# A nanobody against a DUF7662 domain

A glutamine in one of the target's helices hydrogen-bonds to the backbone of two binder loops at once, CDR1 and CDR3. The target is a DUF7662 domain-containing protein from unclassified Acidobacteriota, possibly just one domain of it. Nothing here rests on measurement: every structure and outcome is predicted.

Target: MTMPASSLFAMPAEFRSLYKYLHDRYADTVVLTFTEMEDLLGFALPDVARVEQAWWANADPDSPSPQSLSWMQADRTATPRLPAQVVVFERTSD

Starting nanobody: DVQLVESGGGLVQPGGSLRLSCAASESRFYRYFMAWYRQGPGEQRELVAVILRGGRTQYADSVKGRFTISRDNAKNMVYLLMSNLRPEDTAVYYCNRLFDDPWGQGTQVTVSS

Modelled complex:
Amino acid sequence: MTMPASSLFAMPAEFRSLYKYLHDRYADTVVLTFTEMEDLLGFALPDVARVEQAWWANADPDSPSPQSLSWMQADRTATPRLPAQVVVFERTSD
Amino acid sequence: DVQLVESGGGLVQPGGSLRLSCAASESRFYRYFMAWYRQGPGEQRELVAVILRGGRTQYADSVKGRFTISRDNAKNMVYLLMSNLRPEDTAVYYCNRLFDDPWGQGTQVTVSS
């Protein structure tokens, strides 16, 4: 986590592609391998994302991580399956 | 598919003020980070202000101290209060969820010297 979420004007636009992908999916459950996620993003996931559950957590609403903005804005939560190197994005229910 | 409607633009003199409004259609508005964008004549669209789900705000350097973004989750509204307007603030202003492209027609603000 190299940039604080409070600096949204400086945040790279690359997480916008993940947001657009998740927003455009009709399915309630979207499963992406880490390789597929990297293809969407155009860059490699940081090492911490491959080993730490916390990197995938939904952040404080006033201090979100850059990555969590993409799925939170798409009305989803992320659940990584770290040994399998996949992430499950579930639509948030009402 | 239009879910956001901008209003409140107009013609003002330099130094004047306007308040823009953005009405969201029904849904879970409180879950989204919201933003105002603007696009001046012949210019690329730029991010102007962001309001986070908890109410914290961020601004482009060009508008800091002059513009204030706010939200009313009970009414599904976002506002942009613009003060001390300058001719370079002339643009079509769009409201959208952060990371989305604007979909509406926006609202025209013209600052005439």

Numbering is sequential along each chain and follows no antibody scheme. Residues belong to the binder unless marked as the target's, so the glutamine is target Q73. Each trial is compared with the parent sequence, the best design so far.

## CDR2 and the target loops

Trial 1 makes L52T and R56S in CDR2, for a predicted gain. L52 rests against target L8 and D62, which T52 only grazes, and S56 gives up the packing and backbone hydrogen bond between R56 and target D62. Meanwhile, F33 and L98 gain contact with target L8. Smaller CDR2 side chains may let these hydrophobic residues settle closer. Both substitutions enter the parent sequence.

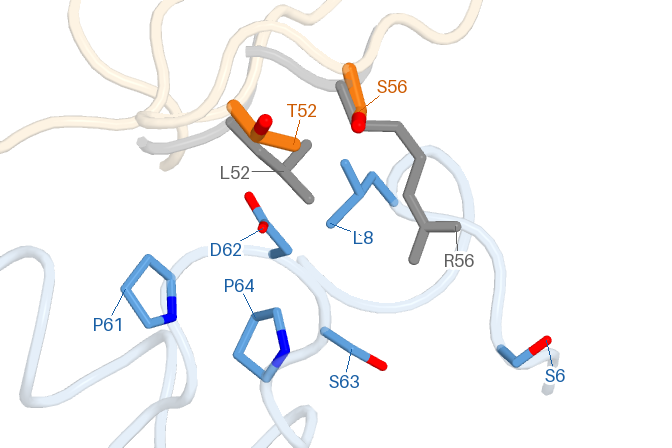
L52T and R56S near target L8, P61 and D62, with old side chains gray, new ones orange and target residues blue. These views use one predicted model apiece and draw its polar contacts as dashes; only those that persist from model to model count as bonds in the text.

## CDR3 and the target helices

Trial 2 combines F33T in CDR1, Q58E in CDR2 and F99A in CDR3, and the predicted loss is large. The parent's F33 spans target L8, P61, P64, L69, M72 and Q73, while Q58 holds target L8 and F9, and F99 lies against the helices. The variant cannot be placed reliably, and no single substitution can be blamed.

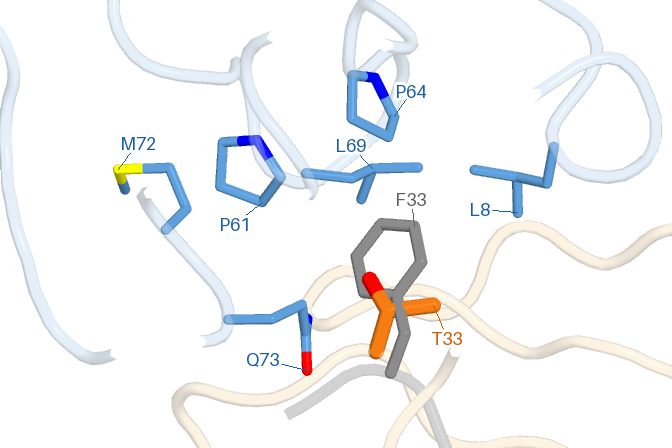
F33T among target L8, P61, P64, L69 and Q73.

Trial 3, R53Q in CDR2 with F99A, is strongly disfavored by the calculation. R53 touches target P61 and M72 in the parent, but again no dependable arrangement emerges for comparison.

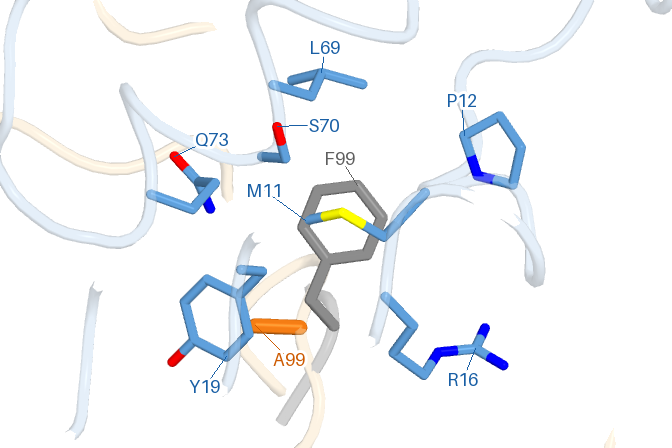
F99A near target R16, Y19 and L69.

Trial 4 tests F99A alone, and the predicted effect is strongly negative. The phenyl ring fits among target P12, R16, Y19, L69, S70 and Q73, and without it the binding mode is uncertain. In this parent, the ring probably anchors CDR3 across a gap that a methyl group cannot fill.

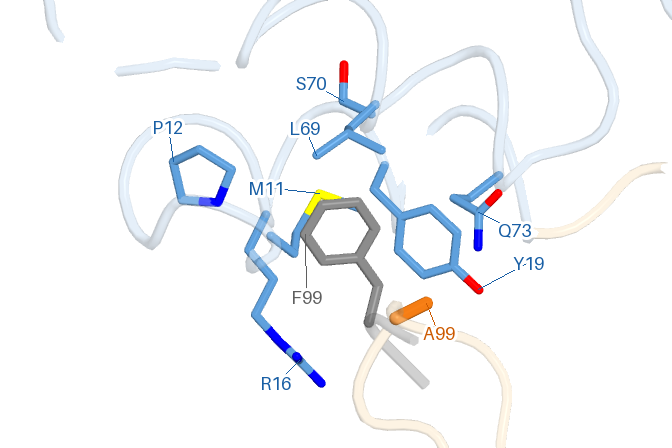
F99A with target P12, R16, Y19, L69 and S70.

Trial 5 brings R28F in CDR1 together with F99Y and D101V in CDR3, at a large predicted loss. It removes the charges behind two salt bridges, R28 to target D94 and D101 to target R16, and adds a hydroxyl to the ring at 99. The complex is too uncertain to show which matters.

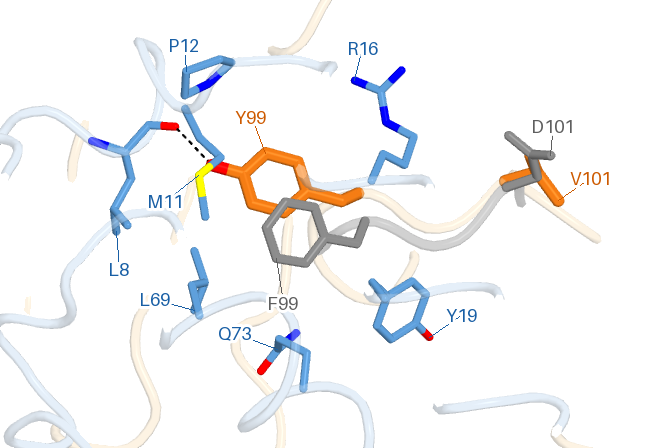
F99Y and D101V near target R16, Y19 and L69.

## The base of CDR2

Trial 6, Y32K in CDR1 with V50W in CDR2, is inferior by the score. K32 replaces the tyrosine's hydrogen bond to target D75 with a salt bridge. W50 keeps the valine's contact with target F9 but trades target L8 for target P12 and L69. F33 loses target L8 and P61, and R28 loses its salt bridge, suggesting that the new contacts displace useful old ones.

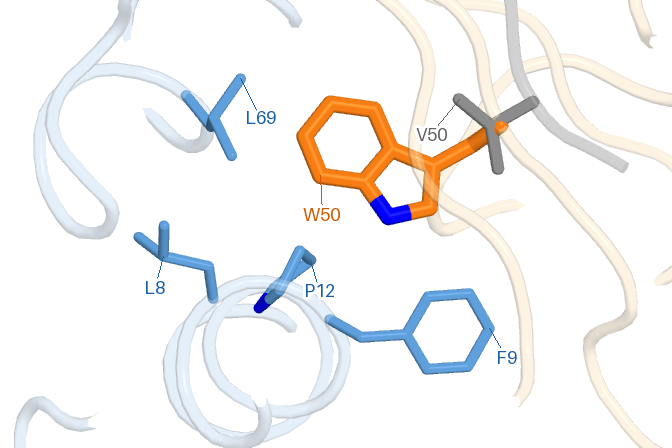
V50W beside target L8, F9, P12 and L69.

Trial 7 makes V50P, T52L and D101T, which are predicted to destabilize the complex greatly. No reliable geometry results. Proline may distort the strand that holds V50 against target L8 and F9, and threonine cannot reproduce D101's salt bridge. The return to leucine at 52 may also contribute.

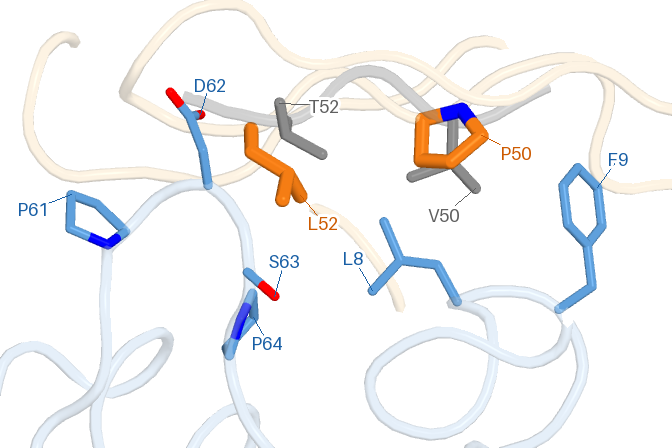
T52L and V50P near target L8, F9 and D62.

## Charged residues around the helices

Trial 8 pairs R53Q with the CDR3 substitutions R97K and D100A, and the calculation favors it. Q53 keeps target P61 but leaves target M72. K97 retains the hydrogen bond to the backbone of target Q73 and adds one to target Y19. A100 still touches that tyrosine, but lacks the aspartate's hydrogen bond to it and salt bridge to target K20. Lysine may take over part of the aspartate's role, though no substitution is isolated. All three carry forward.

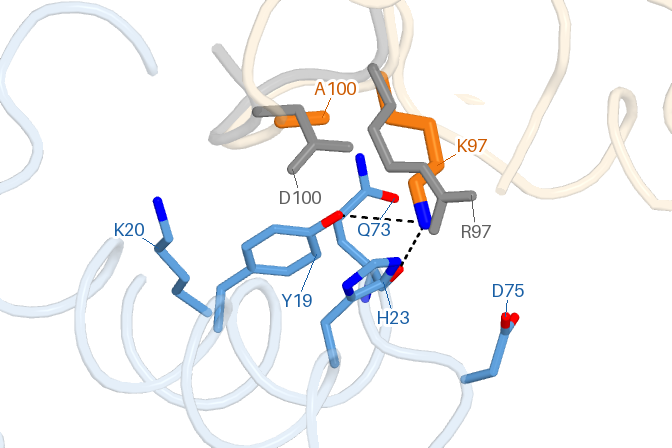
R97K and D100A near target Y19, K20 and Q73.

## CDR1 and its neighbors

Trial 9, F33I with Q53F, is far inferior by the score. I33 loses the ring's contacts with target L8 and P61 while keeping target P64 and L69. F53 holds target P61 and adds target M72. These modest shifts do not explain so large a loss.

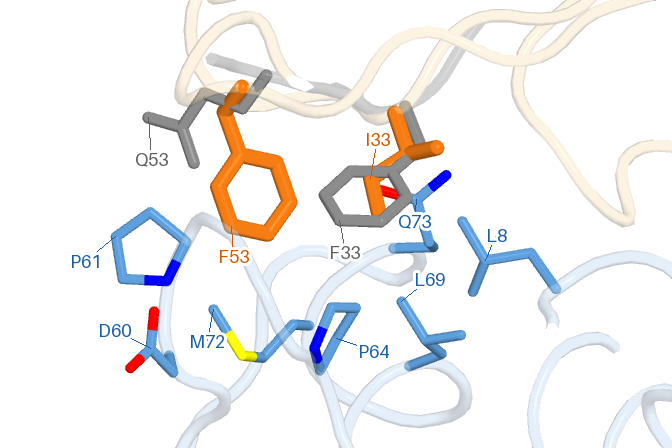
F33I and Q53F among target L8, P61, P64 and M72.

Trial 10 makes F33T alone, with a positive predicted effect. Threonine gives up the ring's packing but keeps the backbone hydrogen bond to target Q73. T52 switches its hydrogen bond from target D62 to the backbone of target P61 and meets target P64, while Y32 closes on target Q73. A small polar residue may let both loops seat better. T33 joins the parent sequence.

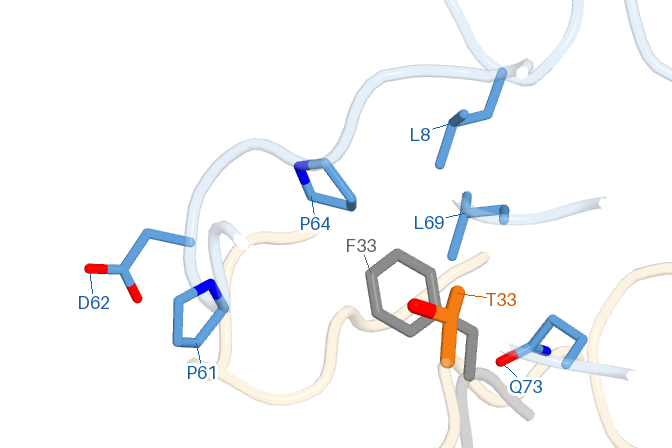
F33T near target P61, D62, P64 and Q73.

Trial 11, R31A in CDR1, gives a predicted loss. Arginine hydrogen-bonds to target T92, whereas alanine only brushes target Q73. Length and positive charge probably suit the target's acidic C-terminal end.

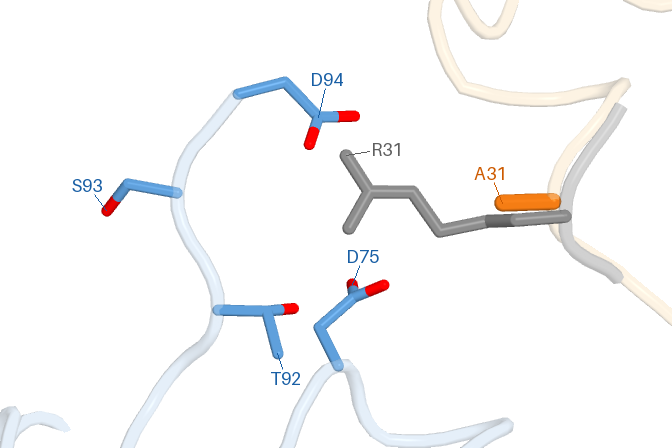
R31A near target D75, T92, S93 and D94.

## The target's N-terminal loop and adjoining helices

Trial 12 makes Q58E and is neutral by the score. Glutamate preserves the glutamine's packing against target L8 and F9 and its hydrogen bond to the backbone of target L8. It adds a hydrogen bond to target S7, perhaps offset by the cost of desolvating a charge. The parent keeps Q58.

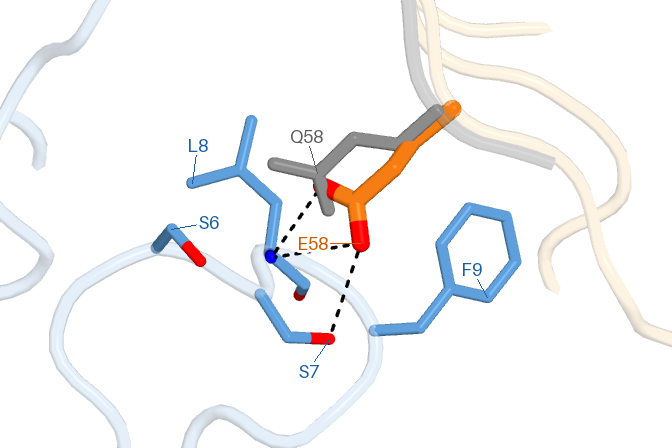
Q58E beside target S7, L8 and F9.

Trial 13 combines Y59T in CDR2 with F99A, for a large predicted loss. Either residue at 59 only skims target F9. A99 touches just target M11, abandoning target F15, R16, Y19, L69 and S70, and its backbone no longer bonds to target R16. Q58's hydrogen bond and R28's salt bridge to target D94 also disappear.

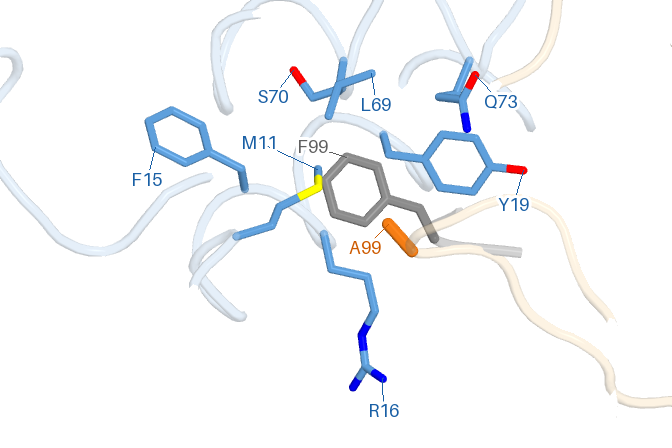
F99A among target M11, F15, R16 and Y19.

Trial 14, Q58E with F99A, leaves the prediction essentially unchanged. Here A99 keeps the backbone hydrogen bond to target R16 and touches target M11 and Y19, while E58 bonds to target S7 and L8. The need for the ring evidently depends on context. Trial 2 has the same residues at 33, 58 and 99, so this tolerance also appears to require something from trial 8. The parent sequence stands.

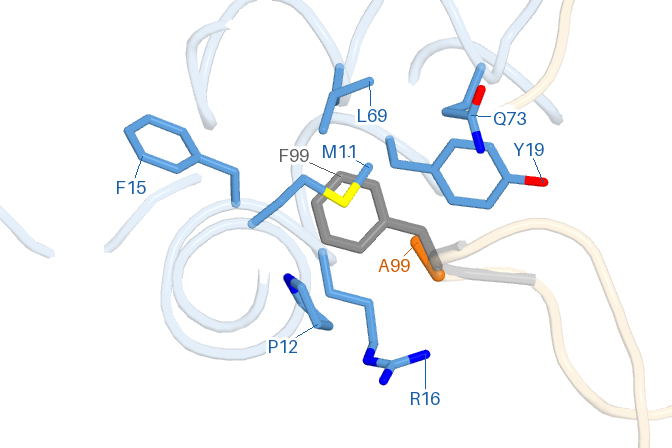
F99A near target M11, P12, R16 and Y19.

Trial 15 makes Q58E, Y59T and F99A, with no clear predicted gain or loss. A99 sits as in trial 14, and T59 stays marginal. Only Q58E separates this variant from trial 13, so glutamate accounts for the recovery, possibly by securing target S7 and L8. Nothing carries forward.

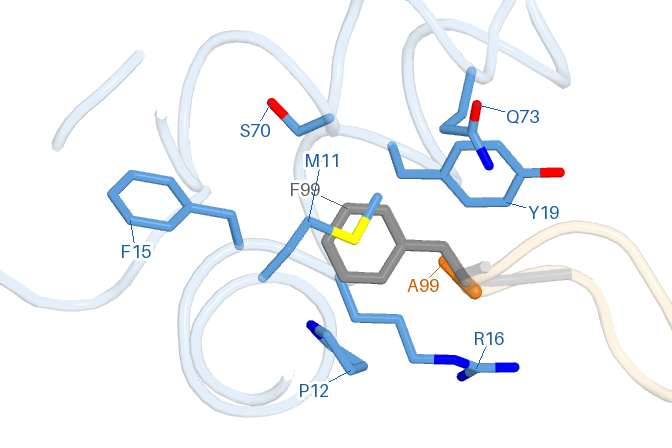
F99A with target M11, F15, R16 and Y19.

Trial 16, G54S in CDR2 with F99T, is heavily disfavored by the calculation. G54 forms a main-chain hydrogen bond with target P61 in the parent, and the variant finds no trustworthy placement. Serine may strain that turn, and threonine removes the ring without E58 present, but their shares are unknown.

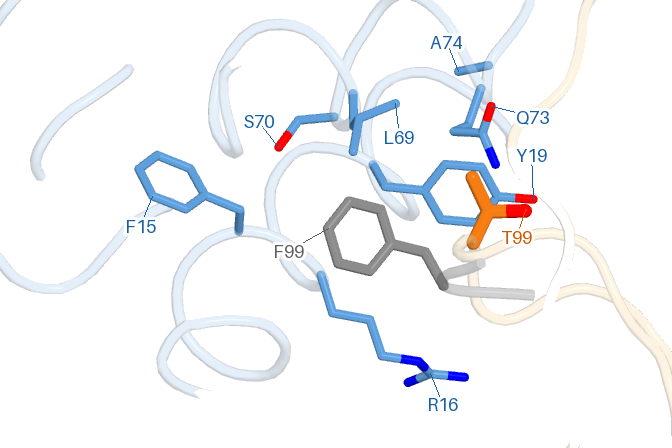
F99T, with the variant laid onto the parent's pose, near target F15, R16, Y19 and L69.

Trial 17 makes T33F and F99Y, and the predicted effect is negative. F33 regains its old packing and T52 returns to target D62, reversing trial 10. Y99 keeps most of the ring's neighbors but loses target F15 and the backbone hydrogen bond to target R16. The reversal alone could explain the loss, so the hydroxyl's effect is unresolved.

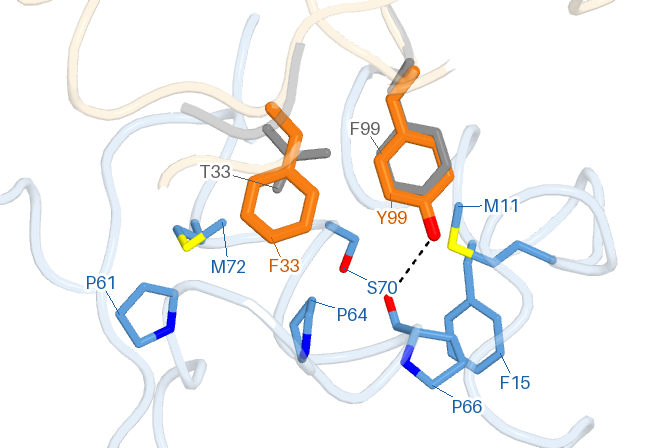
F99Y and T33F near target M11, F15, P61, P64 and S70.

## The whole interface

The best design comes from trial 10 and carries F33T, L52T, R53Q, R56S, R97K and D100A. Its predicted gain over the start is large, and its interface is modelled with moderate confidence.

Final nanobody: DVQLVESGGGLVQPGGSLRLSCAASESRFYRYTMAWYRQGPGEQRELVAVITQGGSTQYADSVKGRFTISRDNAKNMVYLLMSNLRPEDTAVYYCNKLFADPWGQGTQVTVSS

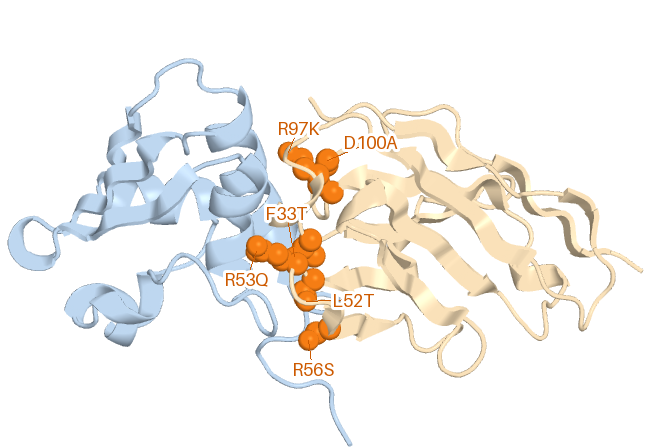
The final complex, with the target pale blue, the binder pale orange and side chains that differ from the start as orange spheres.

The predictions favor phenylalanine at 99, set among target F15, R16, Y19, L69 and S70, and backbone hydrogen bonds from 33 and 98 to target Q73. At 33, they prefer threonine to phenylalanine despite its sparser packing. T52 and S56 are favored as a pair, and Q53, K97 and A100 as a group.

Around this center, the favored design covers target F9 with L47, V50 and A60, and either glutamine or glutamate at 58 holds the backbone of target L8. Arginines at 28 and 31 face the target's acidic end, and D101 pairs with target R16.

The predictions argue against trimming R31 to alanine, and against removing the ring at 99, which is tolerated only with E58 in the final parent. Tryptophan or proline at 50, serine at 54, I33 with F53, and uncharged residues at 28 or 101 also warrant caution, although each appears only in a disfavored combination.